Reshaping a nanobody against General stress protein 26

The surface this nanobody covered lay on General stress protein 26 from Paracoccaceae, where a short, largely hydrophobic helix sat beside neighbouring strands and loops, with charged residues around the margin. Nothing here was measured, and both structures and outcomes came from computational prediction.

The target sequence, possibly one domain of the protein: MADTKLAQTDPKAALWKQLGKLRAGMLGVEGSGQHMQPMSHHCDEAAAKLWFLTKRSTDLFRAIGPSSTAHFCIIAHDEDFHACLSGHIAEETDRAKLDEMWNPVVAAWFEGKDDPDLVMVSVKLRSAAIWASTSSTARFAYEIAKANVTDSDPEVGVHNVVTFA

The starting nanobody: QLQLVESGGGLVQAGGSLRLSCTASGSSRLMGWFRQGPGKEREFVASIVVRNGTTYYADSVKGRFTISRDNAKNTLYLQMNSLKSEDTAVYYCAALTGESPGFYRTHWGKGTRVTVSS

The predicted pose of the binder on its target:
């Protein structure tokens, strides 16, 4: 995949590209004792944030404290890109951001933007671990064959940890 | 598995009207119409929130198309007026099911073809 090379040269760009392709990932609050759950994310690359709309009446929202850390995990459809993102999770009240995120899908779950069960949360990203690999069968077979002849490990993927300001 | 069956497509002159129908085999939270023109990606047309009847329209169809639903028949309608050649597409009924905005399933019908001739 072209994303393996991008993950080597500009891992943050590769991450945002993959986040933009995916509808959802697994979100969890560190220390909550709860399983991670699927959540539809809204990307905000300029702010280094992921945004979520959820219900106040959920165990997820109840687990958020003033200093809470969340993790967000993604797997690309082709299974050639994995990432675990980490950062500070908090309730947000920014009406302009809510207006931006509002759409017919969101509206199916709430009595409008003033629904008391509607809550917006953000994850301000601190770091992410990224694993990217080739999905090309020909490249994979070549790398395996090369590794056997040269007694070396095949060049089939990259691992990076990135940090955010 | 929720099943969606569209009908009402056909050939119509520009400026004319058609009414599409979609019968659903079960309940959902949101129903809507999408369309896919020749060589184009599928695009949103209109939707209706099942619980309260709130409607949404793409800018390209506002004022010309009306979405509605018959709760008793579990049937979604799209009234298409003042049709234009650019409305030519396969129209798909869609419905969303699930427990939260964080995780839902989209169900699609097989589509019905609308052709608008000049």

At the start, the binder's Leu30, Val49, Tyr56 and Leu96 lay against the target helix, which ran from Pro104 to Trp109. The binder's Arg51 paired with target Glu111, and its loop from Pro101 to Tyr104 reached target Trp109, Pro38, Ser40 and Arg23. A script chose the edits, applying them each time to the current lead, the best design up to that point.

The first edit, G102W, replaced a glycine whose backbone hydrogen-bonded to target Ser40. Introduced into the binder, it left predicted affinity about the same, and the starting design stayed. The tryptophan hydrogen-bonded to the backbone of target Pro38 and spread over Met39, Ser40, Leu53 and Thr54, but the bonds to Ser40 disappeared. The gains and losses may have cancelled.

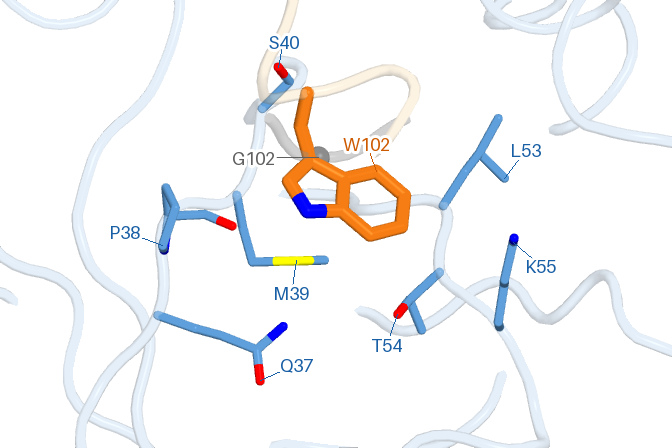
G102W beside target Pro38, Met39, Ser40 and Leu53, with the old side chain in gray, the new one in orange and the target's residues in blue. Only one of the repeated predictions is pictured each time, with dashes for its possible hydrogen bonds; a bond that most other predictions lack is treated as absent in the text.

Y104L changed a tyrosine that lay against target Arg23, Val105 and Trp109 and bonded to Arg23 through its backbone. The variant was predicted to bind less strongly than the current lead. It could not be placed reliably on the target, so the idea that leucine lacked the ring's reach remained an inference.

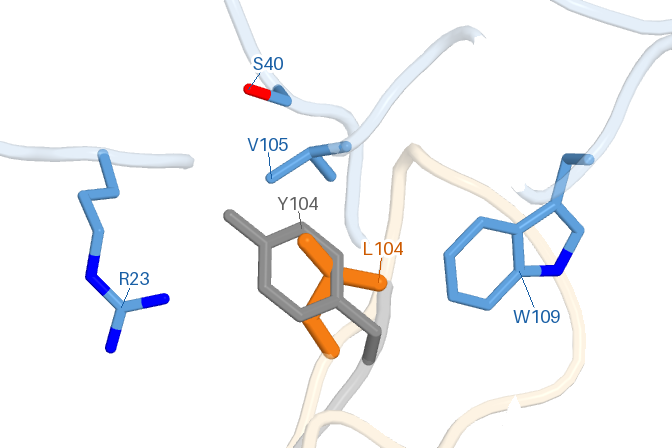
Y104L with target Arg23, Val105 and Trp109.

G102A added a methyl group to the glycine that bonded to target Ser40. On this prediction, binding would be stronger, and the design became the current lead. Alanine gave up the backbone bonds and nestled against target Pro38, Met39 and Ser40. Elsewhere, binder Asn52 bonded to target Glu111 and binder Leu96 reached target Trp109, while the binder's Arg51 lost some contact. A methyl may have added packing and steadied the loop without the cost of accommodating a tryptophan.

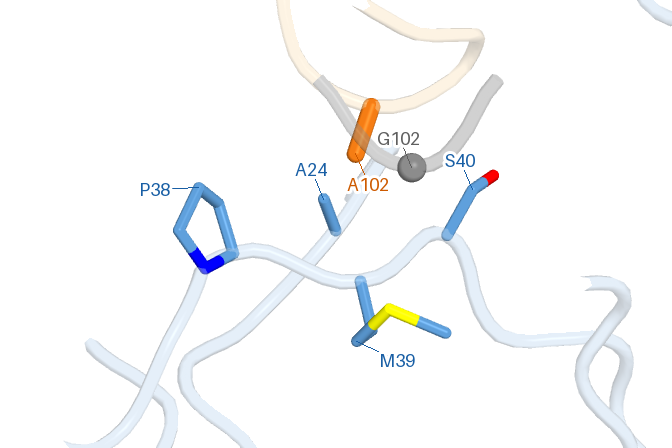
G102A with target Ala24, Pro38, Met39 and Ser40.

R29A shortened an arginine that rested on target Trp109. Predicted affinity fell relative to the current lead. Alanine still touched that ring and new hydrogen bonds appeared elsewhere, but binder Asn52, Tyr56 and Ala102 lost their respective contacts with target Glu111, Ala107 and Pro38. A longer side chain probably covered the ring better.

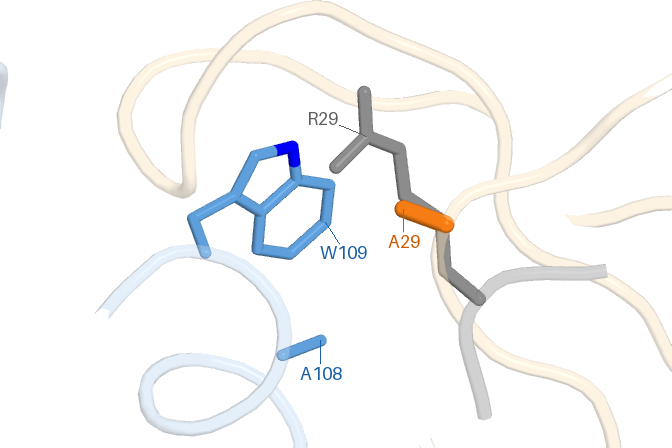
R29A with target Ala108 and Trp109.

Y104V put a small, branched residue in place of the tyrosine spanning target Arg23, Val105 and Trp109. The edit was expected to weaken binding and was dropped. Of those partners, valine kept only Trp109. As with leucine, a shorter aliphatic side chain seemed unable to bridge the target's helix and its Arg23 loop.

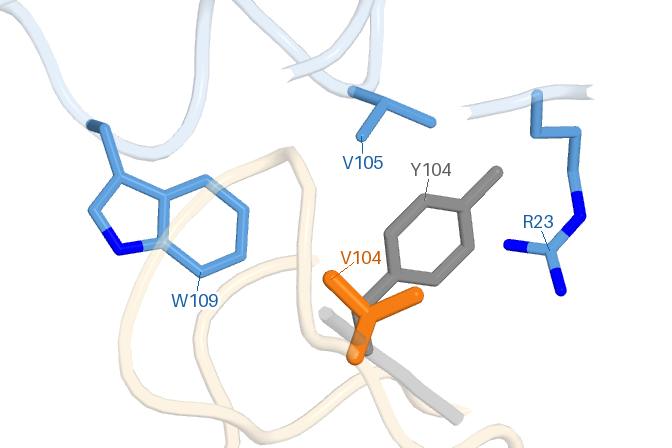
Y104V with target Arg23, Val105 and Trp109.

P101I replaced a proline that leaned on target Trp109. Predicted affinity was essentially conserved, so the current lead stood. Isoleucine also reached target Ser40 and Val106, while the backbone of binder Glu99 lost its hydrogen bond to target Trp109. The extra packing perhaps only paid for that loss.

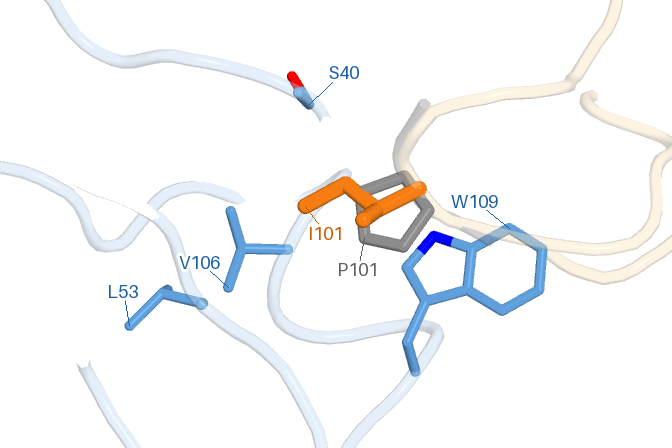
P101I with target Ser40, Val106 and Trp109.

R51K and G98R came together, changing the arginine that formed a salt bridge with target Glu111 and a glycine that grazed target Trp109. This variant was modelled as binding far less strongly than the current lead, and no dependable arrangement of the complex emerged. Lysine may have paired less well with the glutamate, or arginine may have crowded the binder's loop, but neither edit was tested alone.

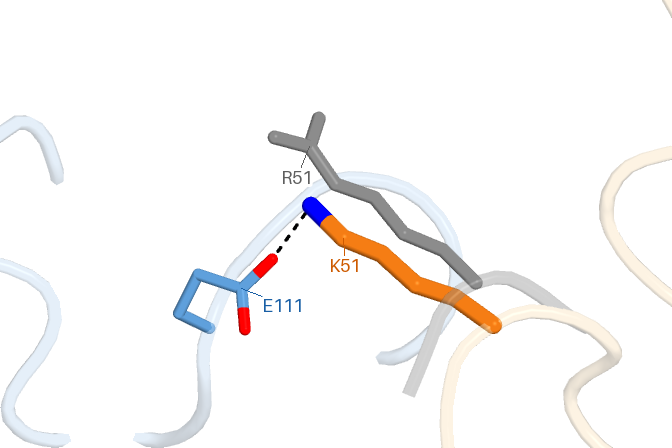
R51K with target Glu111.

The next design combined R29I, V49D, Y56W and P101W. The binder's Arg29 and Pro101 had touched target Trp109, its Val49 target Ala107 and Ala108, and its Tyr56 target Pro104 and Ala107. By the prediction, these edits would make binding stronger, and all four passed into the current lead.

The binder's new Trp101 lay between the target's strand residues Leu53, Thr54 and Lys55 and its Val105, Val106, Trp109 and Phe110, hydrogen-bonding to the Leu53 backbone. Binder Ile29 stayed on target Trp109, binder Trp56 stayed on target Pro104, and binder Asp49 only skimmed the two alanines. An indole offers a broad nonpolar face and a hydrogen-bond donor, which plausibly suited this cleft, although the gain belonged to the edits as a group.

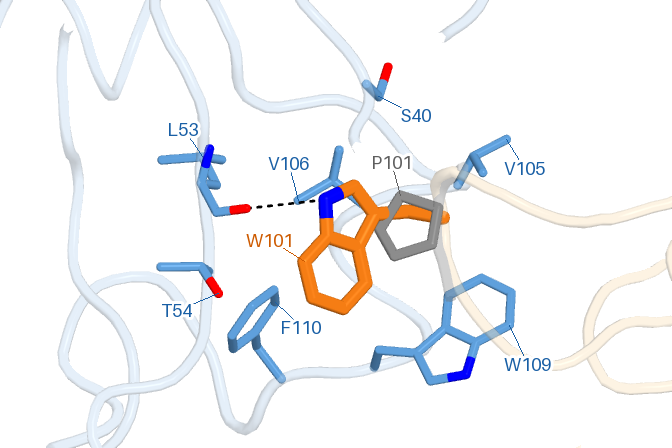
P101W with target Leu53, Thr54, Val106, Trp109 and Phe110.

S47T enlarged a serine that just brushed target Pro104. Computed affinity stayed about level, and the edit was not kept. Threonine made fuller contact with the proline, apparently too small an addition to matter.

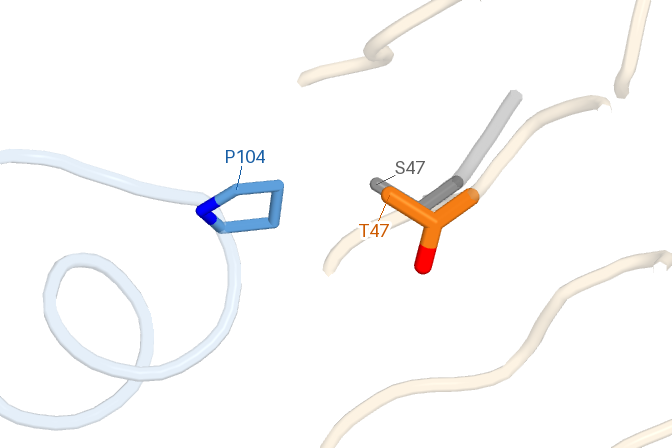
S47T with target Pro104.

L30V, L96W, S100V and F103I were tried as a set. Binder Leu30 had rested on target Pro104 and Val105, and binder Leu96 on target Val105 and Trp109. The serine had hardly met Trp109, and the phenylalanine had no consistent partner. The set was expected to weaken binding greatly, and its position on the target was uncertain. Shrinking one leucine while enlarging the other could have spoiled the fit to the helix, though the other edits could also have contributed.

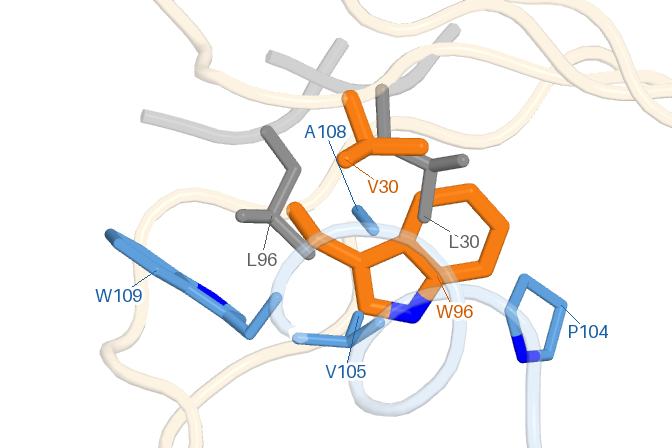
L96W and L30V with target Pro104, Val105, Ala108 and Trp109.

D49Y replaced the aspartate at the fringe of target Ala107 and Ala108. In the binder, it severely compromised predicted affinity. Tyrosine did settle against Ala108, but binder Leu30 came off target Pro104, and binder Arg51 and Trp101 lost their hydrogen bonds to the target's backbone. A site that had accommodated valine and aspartate probably could not take a large ring without displacing its neighbours.

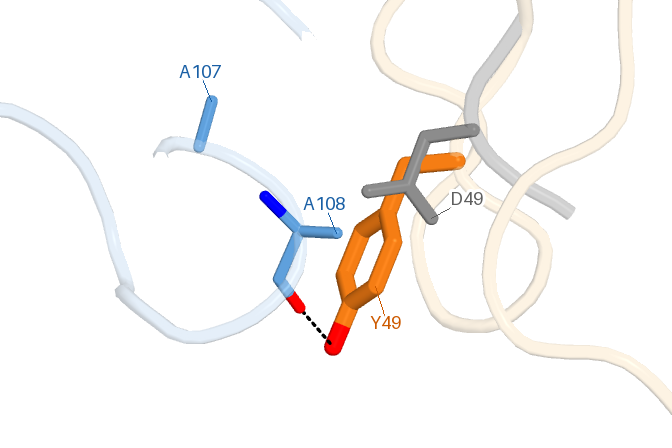
D49Y with target Ala107 and Ala108.

Y104W exchanged the tyrosine that now touched target Arg23 and Val105, bonding to the arginine through both backbone and side chain. The variant was predicted to bind much more weakly than the current lead, with no trustworthy structure to inspect. Aromatic character alone seemed insufficient, perhaps because tryptophan is wider and lacks the hydroxyl.

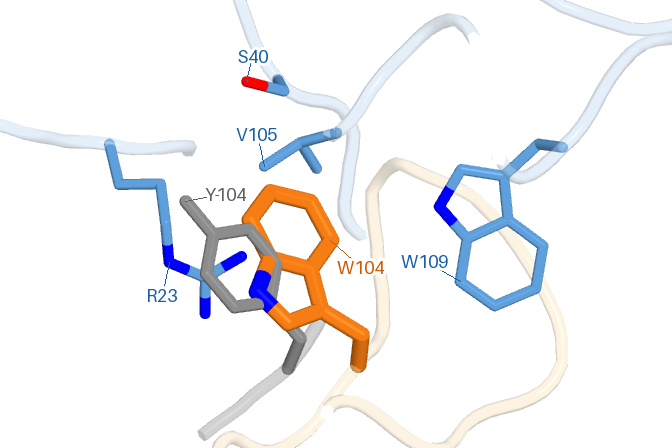
Y104W with target Arg23, Ser40, Val105 and Trp109.

L30F and W101I altered the leucine on target Pro104 and Val105 and the tryptophan between the target's helix and its Leu53 strand. On this prediction, binding would be far weaker. The binder's placement was unresolved. Isoleucine may have underfilled the cleft, phenylalanine may have crowded the helix, or both.

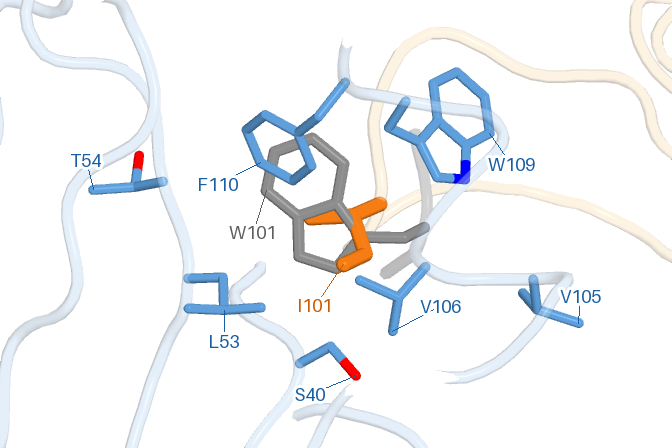
W101I with target Leu53, Val106, Trp109 and Phe110.

I29K and L30Y changed adjacent binder residues, the first touching target Trp109 and the second target Pro104 and Val105. Predicted affinity fell steeply relative to the current lead, and the new contacts could not be read with confidence. One possibility, shared with the previous design, was that an aromatic ring at binder position 30 was too bulky.

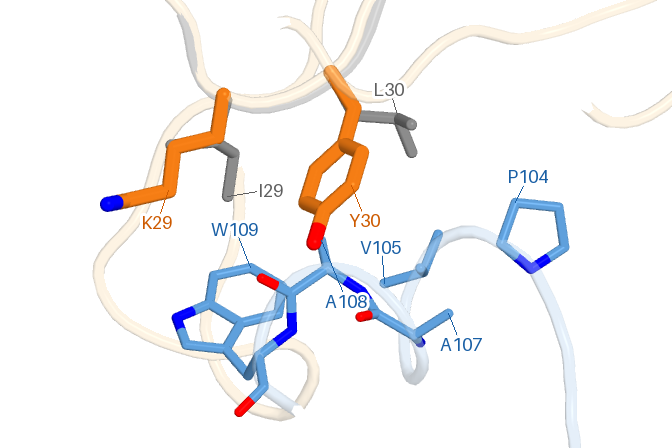
L30Y and I29K, laid onto the earlier design's pose, with target Pro104, Val105 and Trp109.

I29Y, D49T, G98F and W101S followed. Binder Ile29 had lain on target Trp109, binder Asp49 and Gly98 had made glancing contact with the helix, and binder Trp101 had filled the cleft beside it. The combination was expected to weaken binding substantially and gave no reliable complex. Serine would presumably have left the cleft mostly empty, but the other edits prevented a firm attribution.

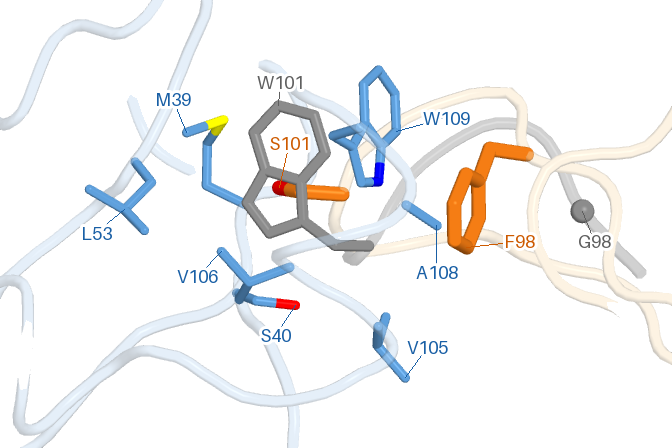
W101S and G98F with target Leu53, Val106, Ala108 and Trp109.

I29K was then paired with L96I. Both old residues had touched target Trp109, and the leucine had also met target Val105. Together the edits improved predicted affinity, making this design the current lead. Binder Lys29 and Ile96 both sat against target Trp109, the isoleucine no longer reached Val105, and binder Phe103 gained contact with target Pro38. These modest shifts did not clearly explain the gain. Lysine's success in this pairing did suggest that L30Y had been the trouble in its earlier one.

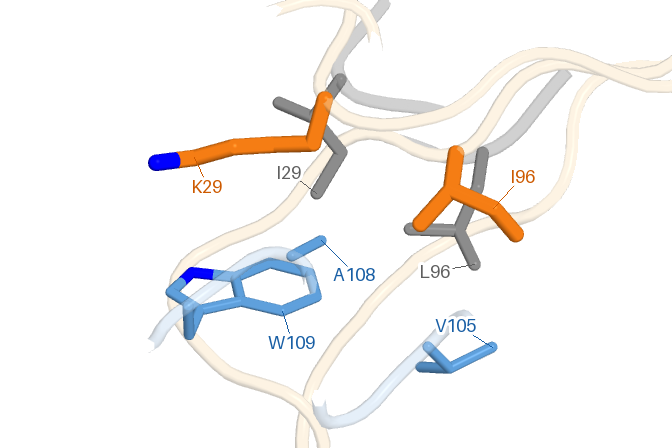
L96I and I29K with target Val105, Ala108 and Trp109.

W101P and A102G restored two starting residues, removing the tryptophan in the cleft and the alanine on target Pro38, Met39 and Ser40. The variant was computed to bind far less strongly than the current lead. Proline reached only target Trp109 and Phe110, glycine regained a backbone bond with target Ser40, and binder Tyr104 lost its side-chain bond to target Arg23. The recovered bond probably could not compensate for so much lost packing.

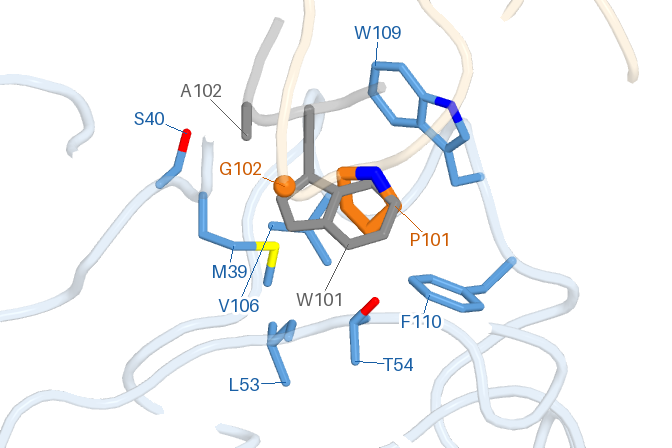
W101P and A102G with target Ser40, Leu53, Trp109 and Phe110.

The best design overall was therefore the one made by I29K and L96I. Relative to the start it carried R29K, V49D, Y56W, L96I, P101W and G102A, and it was predicted to bind far better, with moderate confidence in the modelled interface.

Its sequence: QLQLVESGGGLVQAGGSLRLSCTASGSSKLMGWFRQGPGKEREFVASIDVRNGTTWYADSVKGRFTISRDNAKNTLYLQMNSLKSEDTAVYYCAAITGESWAFYRTHWGKGTRVTVSS

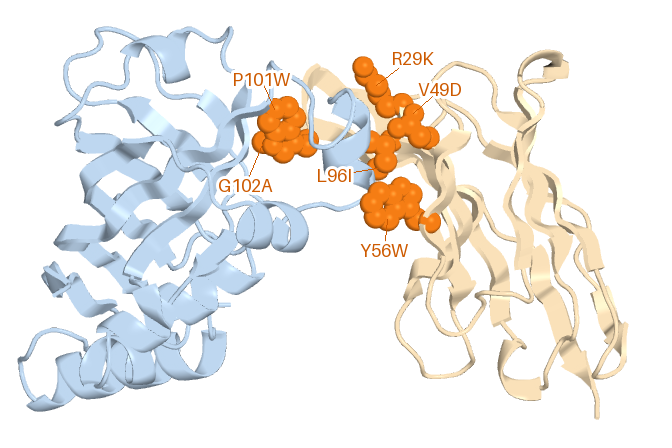
The whole final complex, with the target in pale blue, the binder in pale orange and the side chains that differ from the start as orange spheres.

Against this target, the predictions favored a binder that filled the cleft beside the helix while keeping a close fit along the helix itself. In the binder's loop, that meant tryptophan at 101 reaching the target's Leu53 backbone, alanine at 102 against target Pro38 to Ser40, and tyrosine at 104 linking target Arg23 and Val105. Single edits supported the alanine and tyrosine, whereas the case for tryptophan rested on its contacts and on combined edits.

Along the helix, the favored binder had a side chain longer than alanine at 29 and an aliphatic one at 96, both on target Trp109. It also had leucine at 30 and an aromatic residue at 56 against target Pro104, with arginine at 51 paired to target Glu111. The predictions argued against replacing the binder's Tyr104 or putting a large ring at 49 and, less directly, against shrinking its Trp101 or placing aromatics at 30 and 96. Added bulk appeared to help only where the target had room for it.